# Minibinder mutations against a stress-response A/B barrel protein

The target is Stress-response A/B barrel domain-containing protein, from Embryophyta.

Target sequence: MAEAKGVAKHIVLVKFKEEVSAEEIEQLIKGYANLVNLIPPMKSFRWGIDAGIENLTQGYTHAFESTFETTQGIAEYVAHPAHIEFSNQLAPALHQVLTINYQSNTVHL

Starting binder sequence: GYEKAKISDDLTDEQREIVEEYVEFFKEKFVEKYGEDAEVVYVYAALYDYKDERYLGIYAVLRDSDGEQFGAPMSLTSDYDIKFYSNFNFF

A model of the two together, with the target as the first chain:
């Protein structure tokens, strides 16, 4: 039996609506990152823009990665009032969003 | 009932009843928005401290007749009034 779990990941891909300015996006990303300070189970936040290497993004442009100790921590995050308050700011700016939550696994070869 | 649930052990019996009441509220709002009933496939509930107030947090996942799933989070004040509410698809 697995006695310890790896890091749990919350991955969000988005495409912002065309009318959302770069300045608005910057402020939204700062607000997203600040959830680390407000939501104890959320341990880190990183983000990036697709680098245009393969061009197979299905329209998504931005990726956001948050880490948690467990998938239980992700559930706590989703229902946390700070996350709901921020989501109400973020959601109107989004054209599309995809979210994946998982417990990290290690392949031993 | 729910297919899955993660309800914090520190909820009182009253708070557990409130969770079920507001899960029904989500189902009613789903009918209002989409014109069909939905199954409740997942419920999460816990207590949170935020901005010097304590909240009962509820998150439900509802599934429509095509199998599409929708997330519905809510935060209730200590008086069980809705403070934060979001009904958007896919996190």
């Amino acid at each position: 039996m697995a006695e310890a779990k790896g890091v749990a990941k919350h991955i969000v891909l988005v495409k912002f609506k065309e009318e959302v300015s770069a300045e608005e996006i910057e402020q939204l990303i700062k607000g997203y990152a600040n959830l680390v300070n407000l939501i104890p189970p959320m341990k880190s936040f990183r983000w990036g823009i697709d680098a245009g290497i393969e061009n197979l993004t299905q329209g998504y442009t931005h990726a956001f990665e948050s880490t948690f100790e467990t998938t239980q921590g992700i559930a706590e995050y989703v229902a946390h009032p700070a996350h709901i308050e921020f989501s109400n700011q973020l959601a109107p700016a989004l054209h599309q969003v995809l979210t994946i939550n998982y417990q990290s696994n290690t392949v031993h070869l | 009932g729910y297919e899955k649930a993660k309800i914090s052990d520190d909820l009182t019996d009253e708070q557990r009843e409130i969770v079920e009441e507001y899960v029904e509220f989500f189902k009613e709002k789903f009918v209002e928005k989409y014109g069909e009933d939905a199954e409740v496939v997942y419920v999460y509930a816990a207590l949170y401290d935020y901005k010097d107030e304590r909240y009962l947090g509820i998150y439900a996942v509802l599934r429509d007749s095509d199998g599409e799933q929708f997330g519905a989070p809510m935060s209730l004040t200590s008086d069980y009034d809705i403070k934060f509410y979001s009904n958007f698809n896919f996190f």

Every structure and binding outcome here is a computed estimate, plausible but never measured.

## Y48S

Q: Binder Tyr48, on strand 2, rests against target Glu76, Ala79, His80 and Pro81 and hydrogen-bonds to the Glu76 backbone. What happens when it becomes serine?

A: The mutant scores about level with the starting design, which is retained. Ser48 only grazes target Pro81, and binder Lys51 loses its salt bridge to target Glu85, while binder Pro73 gains contact with target Val78. Tyrosine apparently contributes less than its contacts suggest.

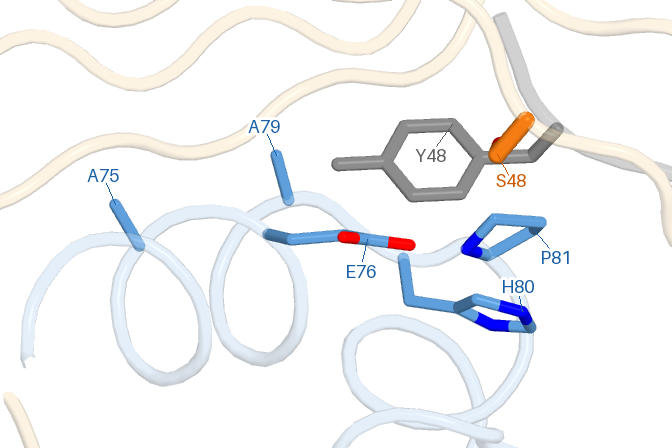
Y48S near target Glu76, Ala79 and Pro81, with the old side chain gray, the new one orange and target residues blue. These views use one predicted model apiece and draw its polar contacts as dashes; the text goes by what most predictions agree on, which may be fewer bonds.

## K6N

Q: Binder Lys6, on strand 1, touches target Gln72. How does asparagine compare?

A: By the model, this mutant is more likely to bind, and K6N is carried forward. Asn6 hydrogen-bonds to target Gln72, so a short amide may be a better partner there than a long, flexible lysine.

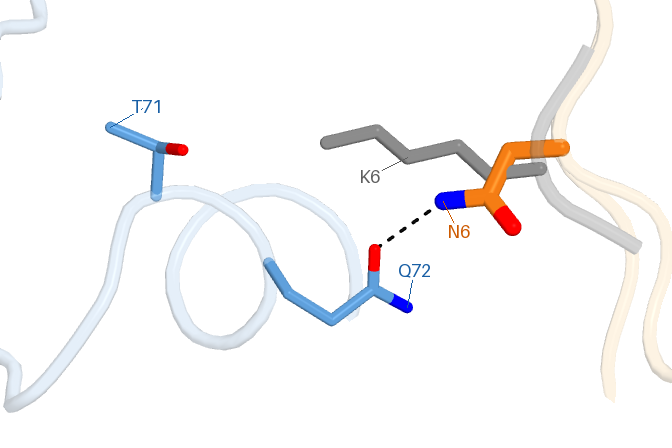
K6N beside target Thr71 and Gln72.

## P73T and S75F

Q: On strand 4, binder Pro73 touches target Ile84 and binder Ser75 touches target Pro81. What if they become threonine and phenylalanine, respectively?

A: The pair scores far below the best design so far and is dropped. The binder cannot be placed reliably, leaving no contacts to interpret. Phenylalanine may crowd target Pro81, but neither mutation can be blamed alone.

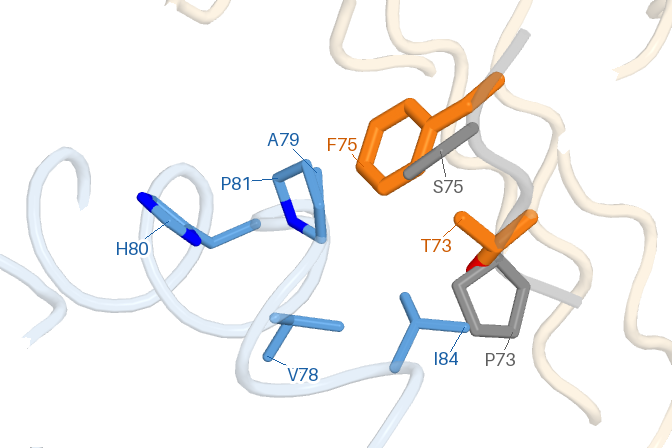
P73T and S75F near target Pro81 and Ile84.

## G57K

Q: Binder Gly57, on strand 3, makes only glancing contact with target Ala79. What does a lysine do here?

A: Binding becomes far less likely, by the model, so glycine stays. No trustworthy arrangement of the complex emerges. The binder's sheet probably lies too close to the target here to admit a long, charged side chain.

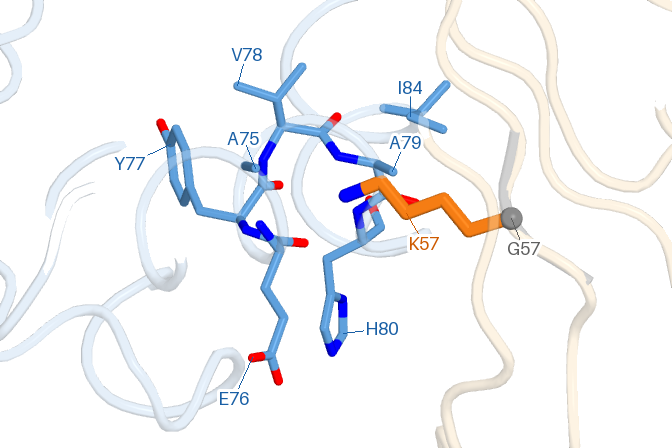
G57K laid onto the earlier design's pose, near target Val78, Ala79 and His80.

## Y48I

Q: Binder Tyr48 still spans target Glu76, Ala79, His80 and Pro81. How does isoleucine fare in its place?

A: It scores above the best design so far, and Y48I joins K6N. Ile48 keeps target Glu76, Ala79 and His80 but gives up Pro81 and the hydrogen bond. Binder Ser75 now bonds to the backbone of target Ala79, while binder Tyr50 and Lys51 lose their polar links to target Glu85. Compact and suited to strands, isoleucine may fit more snugly than tyrosine while supplying packing that serine lacks.

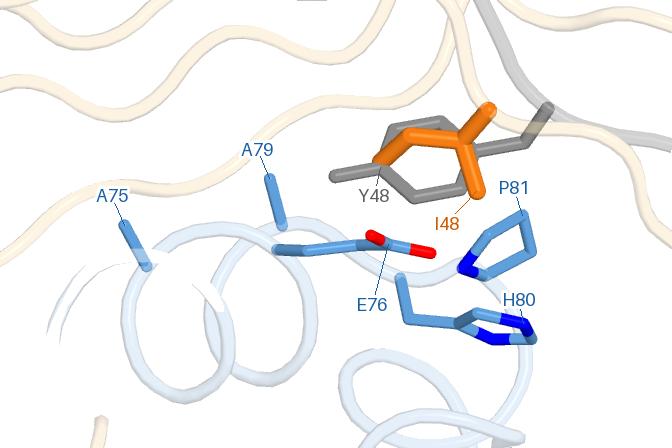
Y48I facing target Glu76, Ala79 and His80.

## S75A

Q: Binder Ser75 touches target Pro81 and hydrogen-bonds to the backbone of target Ala79. What follows when alanine removes its hydroxyl?

A: The model rates the mutant more likely to bind, and S75A is kept. Ala75 stays against target Pro81 without the hydrogen bond, and binder Phe91 loses contact with target Ser87. A methyl group may suit the nonpolar proline ring better than a hydroxyl that must shed water.

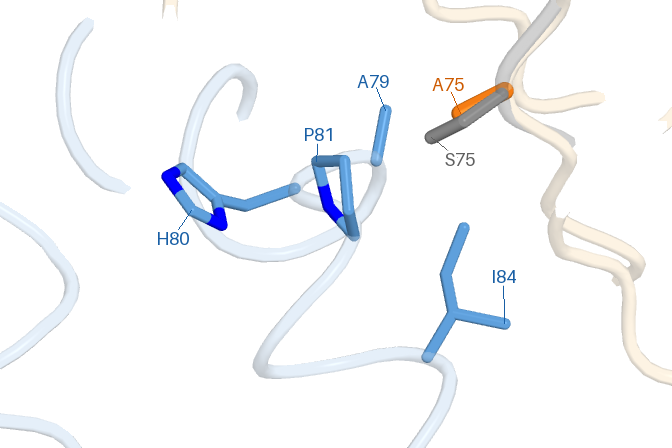
S75A beside target Ala79 and Pro81.

## F90L

Q: Binder Phe90, in the terminal loop, has no consistent target partner. Does leucine change anything?

A: The mutant scores about the same as the best design so far and is not adopted. Leu90 reaches target Ala91, but this small contact at the edge seems to add little.

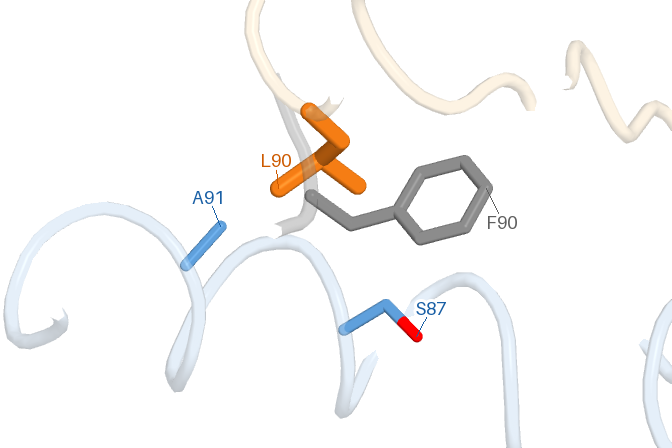
F90L near target Ser87 and Ala91.

## Y44H

Q: Binder Tyr44, on strand 2, lies across target Ala75, Glu76 and Ala79. How does the smaller histidine ring perform?

A: It scores below the best design so far, so tyrosine remains. His44 touches target Ala75 and hydrogen-bonds to its backbone, but loses Glu76 and Ala79. The new bond apparently cannot repay the reduced coverage of the helix.

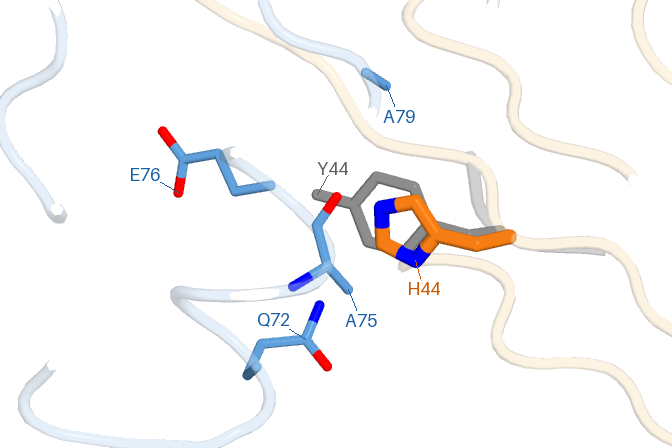
Y44H against target Ala75, Glu76 and Ala79.

## Y44K

Q: What if binder Tyr44, covering the same three target residues, becomes lysine?

A: This mutant is also less likely to bind, by the model, and is set aside. Lys44 touches target Ala75 and hydrogen-bonds to target Gln72, which loses its bond to binder Asn6. Binder Phe91 picks up target Ser87 and Leu90. Both replacements suggest that position 44 benefits from a broad ring reaching target Glu76 and Ala79.

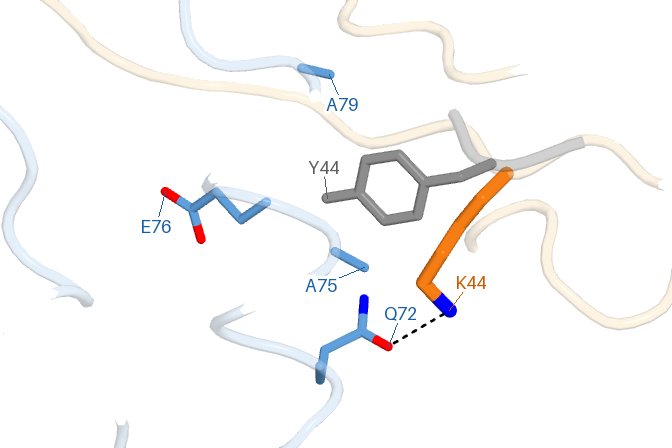
Y44K near target Gln72 and Ala75.

## F84W

Q: Binder Phe84, on strand 5, nestles against target Pro81, Ile84 and Glu85. What is the effect of enlarging it to tryptophan?

A: The mutant scores below the best design so far and is discarded. Trp84 meets the same residues, but binder Ser86 loses its hydrogen bond to target Asn88, while binder Phe91 gains target Ser87. The larger ring may nudge the strand out of position.

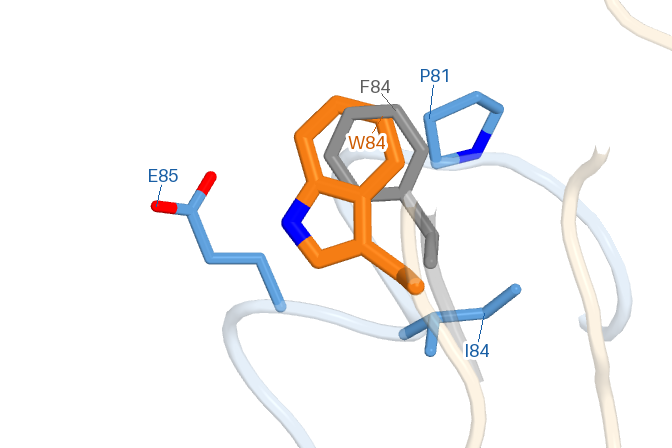
F84W against target Pro81, Ile84 and Glu85.

## F84L

Q: And if binder Phe84, on that same target patch, shrinks to leucine?

A: The model again finds binding less likely, and Phe84 stays. Leu84 keeps the same partners and binder Phe91 gains target Ser87, so the contacts do not explain the drop. Taken with tryptophan, the result suggests that phenylalanine's size and flat shape matter.

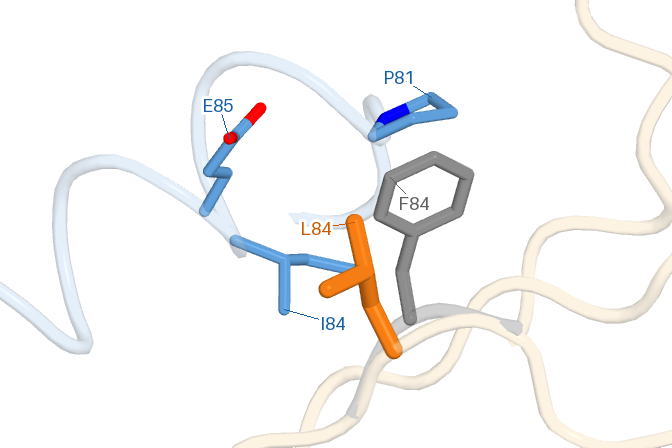
F84L against target Pro81, Ile84 and Glu85.

## F91Y

Q: Binder Phe91, at the chain's end, touches target Val97. What comes of adding a hydroxyl to make tyrosine?

A: Binding is about as likely as before, by the model, and phenylalanine is retained. Tyr91 still touches target Val97, and its hydroxyl appears to find no partner.

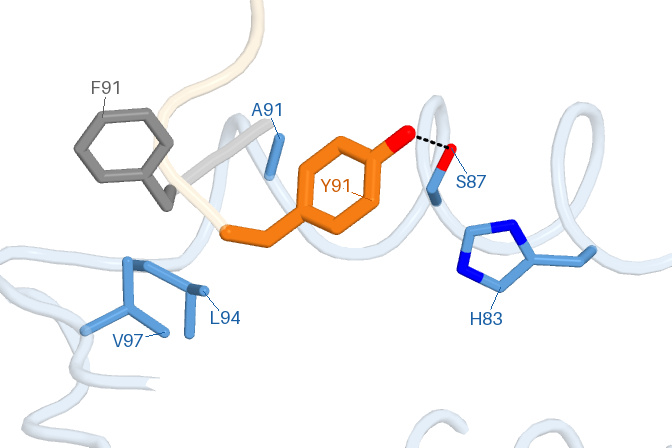
F91Y near target Leu94 and Val97.

## P73K and F90N

Q: Binder Pro73 touches target Ile84, while binder Phe90 has no lasting contact. How do lysine at 73 and asparagine at 90 fare together?

A: They score above the best design so far, and both are carried forward. Lys73 lies along target Val78, His83 and Ile84, and Asn90 touches target Val97. Binder Asn89 gains target Ala91, and binder Phe91 reaches target Val12 and Tyr32. Lysine's hydrocarbon stem may extend the packing while the tail settles deeper, but the two mutations' contributions cannot be separated.

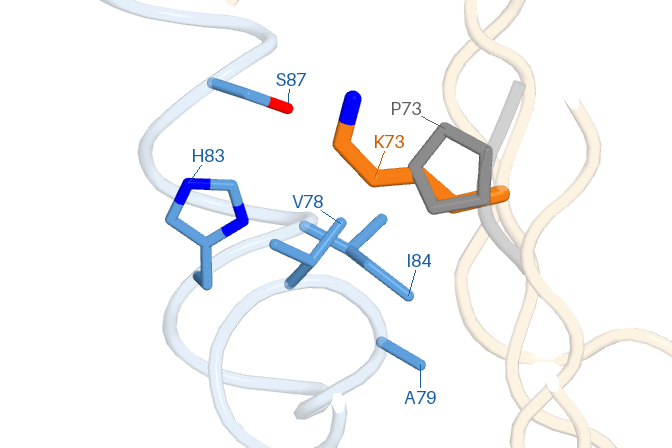
P73K beside target Val78, His83 and Ile84.

## F91M

Q: Binder Phe91 now sits among target Val12, Tyr32, His83, Phe86, Ser87 and Leu90. What does methionine do there?

A: It scores roughly even with the best design so far, which keeps Phe91. Met91 contacts target Ser87, Leu90, Ala91 and Leu94, and its backbone hydrogen-bonds to target His83. One largely nonpolar set of contacts seems to substitute for another.

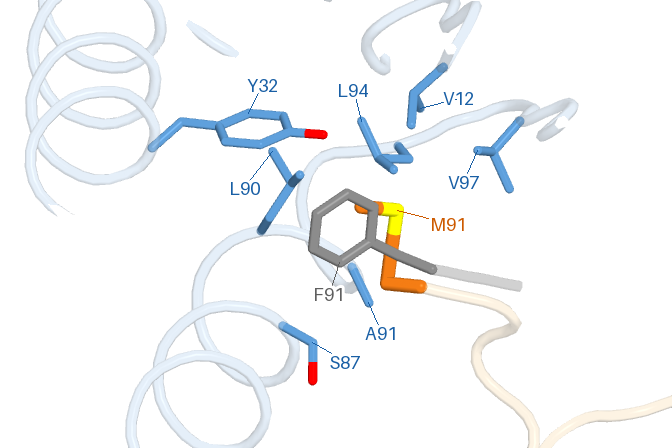
F91M with target Val12, Tyr32, Leu90 and Leu94.

## S86Y

Q: Binder Ser86, on strand 5, hydrogen-bonds to target Ser87 and Asn88. How does tyrosine compare?

A: By the model it is less likely to bind, so serine stays. Tyr86 trades those bonds for packing against target Ser87, Asn88 and Ala91. Binder Lys73 swaps packing on target His83 for hydrogen bonds to His83 and Ser87, and binder Phe88 gains target Val97. However, binder Asn89 and Phe91 lose target Ala91 and Val12, respectively. The ring probably disrupts a close polar fit and shifts the tail.

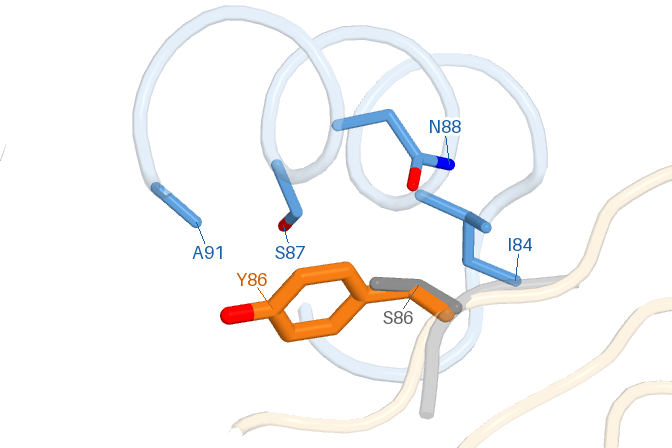
S86Y beside target Ser87, Asn88 and Ala91.

## Y42L

Q: Binder Tyr42, on strand 2, makes no persistent contact with the target. What happens with leucine?

A: The predicted likelihood of binding hardly changes, and the mutation is left out. Leu42 finds no steady partner either, which probably explains the indifference, although binder Asn6 loses its hydrogen bond to target Gln72.

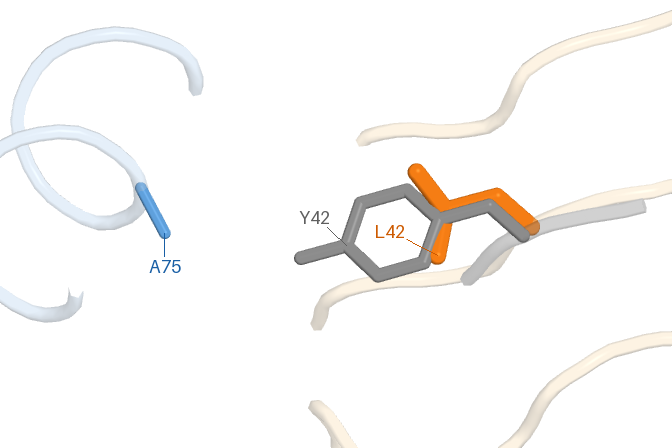
Y42L with target Ala75.

## K6N, Y48I, P73K, S75A and F90N together

The best design overall carries these five mutations. It scores far above the starting design, and its interface is predicted with confidence.

Final binder sequence: GYEKANISDDLTDEQREIVEEYVEFFKEKFVEKYGEDAEVVYVYAALIDYKDERYLGIYAVLRDSDGEQFGAKMALTSDYDIKFYSNFNNF

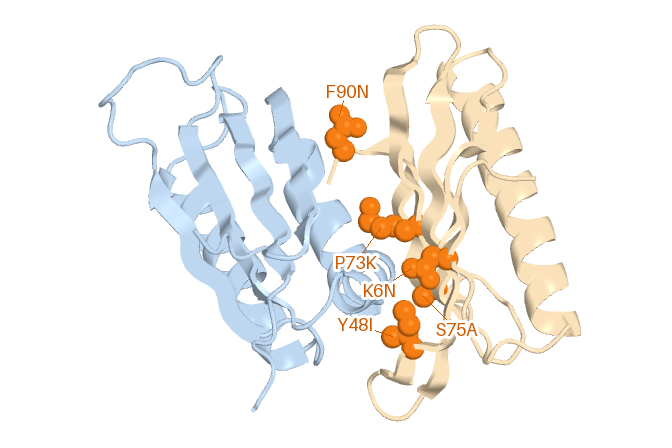
The final complex, with the target pale blue, the binder pale orange and side chains that differ from the start as orange spheres.

## What this target wants from a binder

The predictions favor a sheet laid closely over the target's helical stretch from Gln72 to Ala91. Binder Tyr44 and Ile48 cover target Glu76 and Ala79, with a broad ring preferred at 44 and a compact, branched side chain at 48. Binder Tyr50, Tyr55, Ala75 and Phe84 surround target Pro81, where alanine is favored over serine at 75, and phenylalanine over leucine or tryptophan at 84.

Short polar side chains suit the flanks: binder Asn6 for target Gln72, and binder Ser86 for target Ser87 and Asn88. Binder Lys73 and Asn90 are supported only as a pair. With them, a hydrophobic residue at binder position 91, either phenylalanine or methionine, settles near target Leu90.

The predictions argue against lysine at binder position 57, threonine at 73 combined with phenylalanine at 75, and tyrosine at 86. They also discourage trading the packing of binder Tyr44 for a hydrogen bond. Across the middle of this interface, a close fit appears to count for more than added polar links.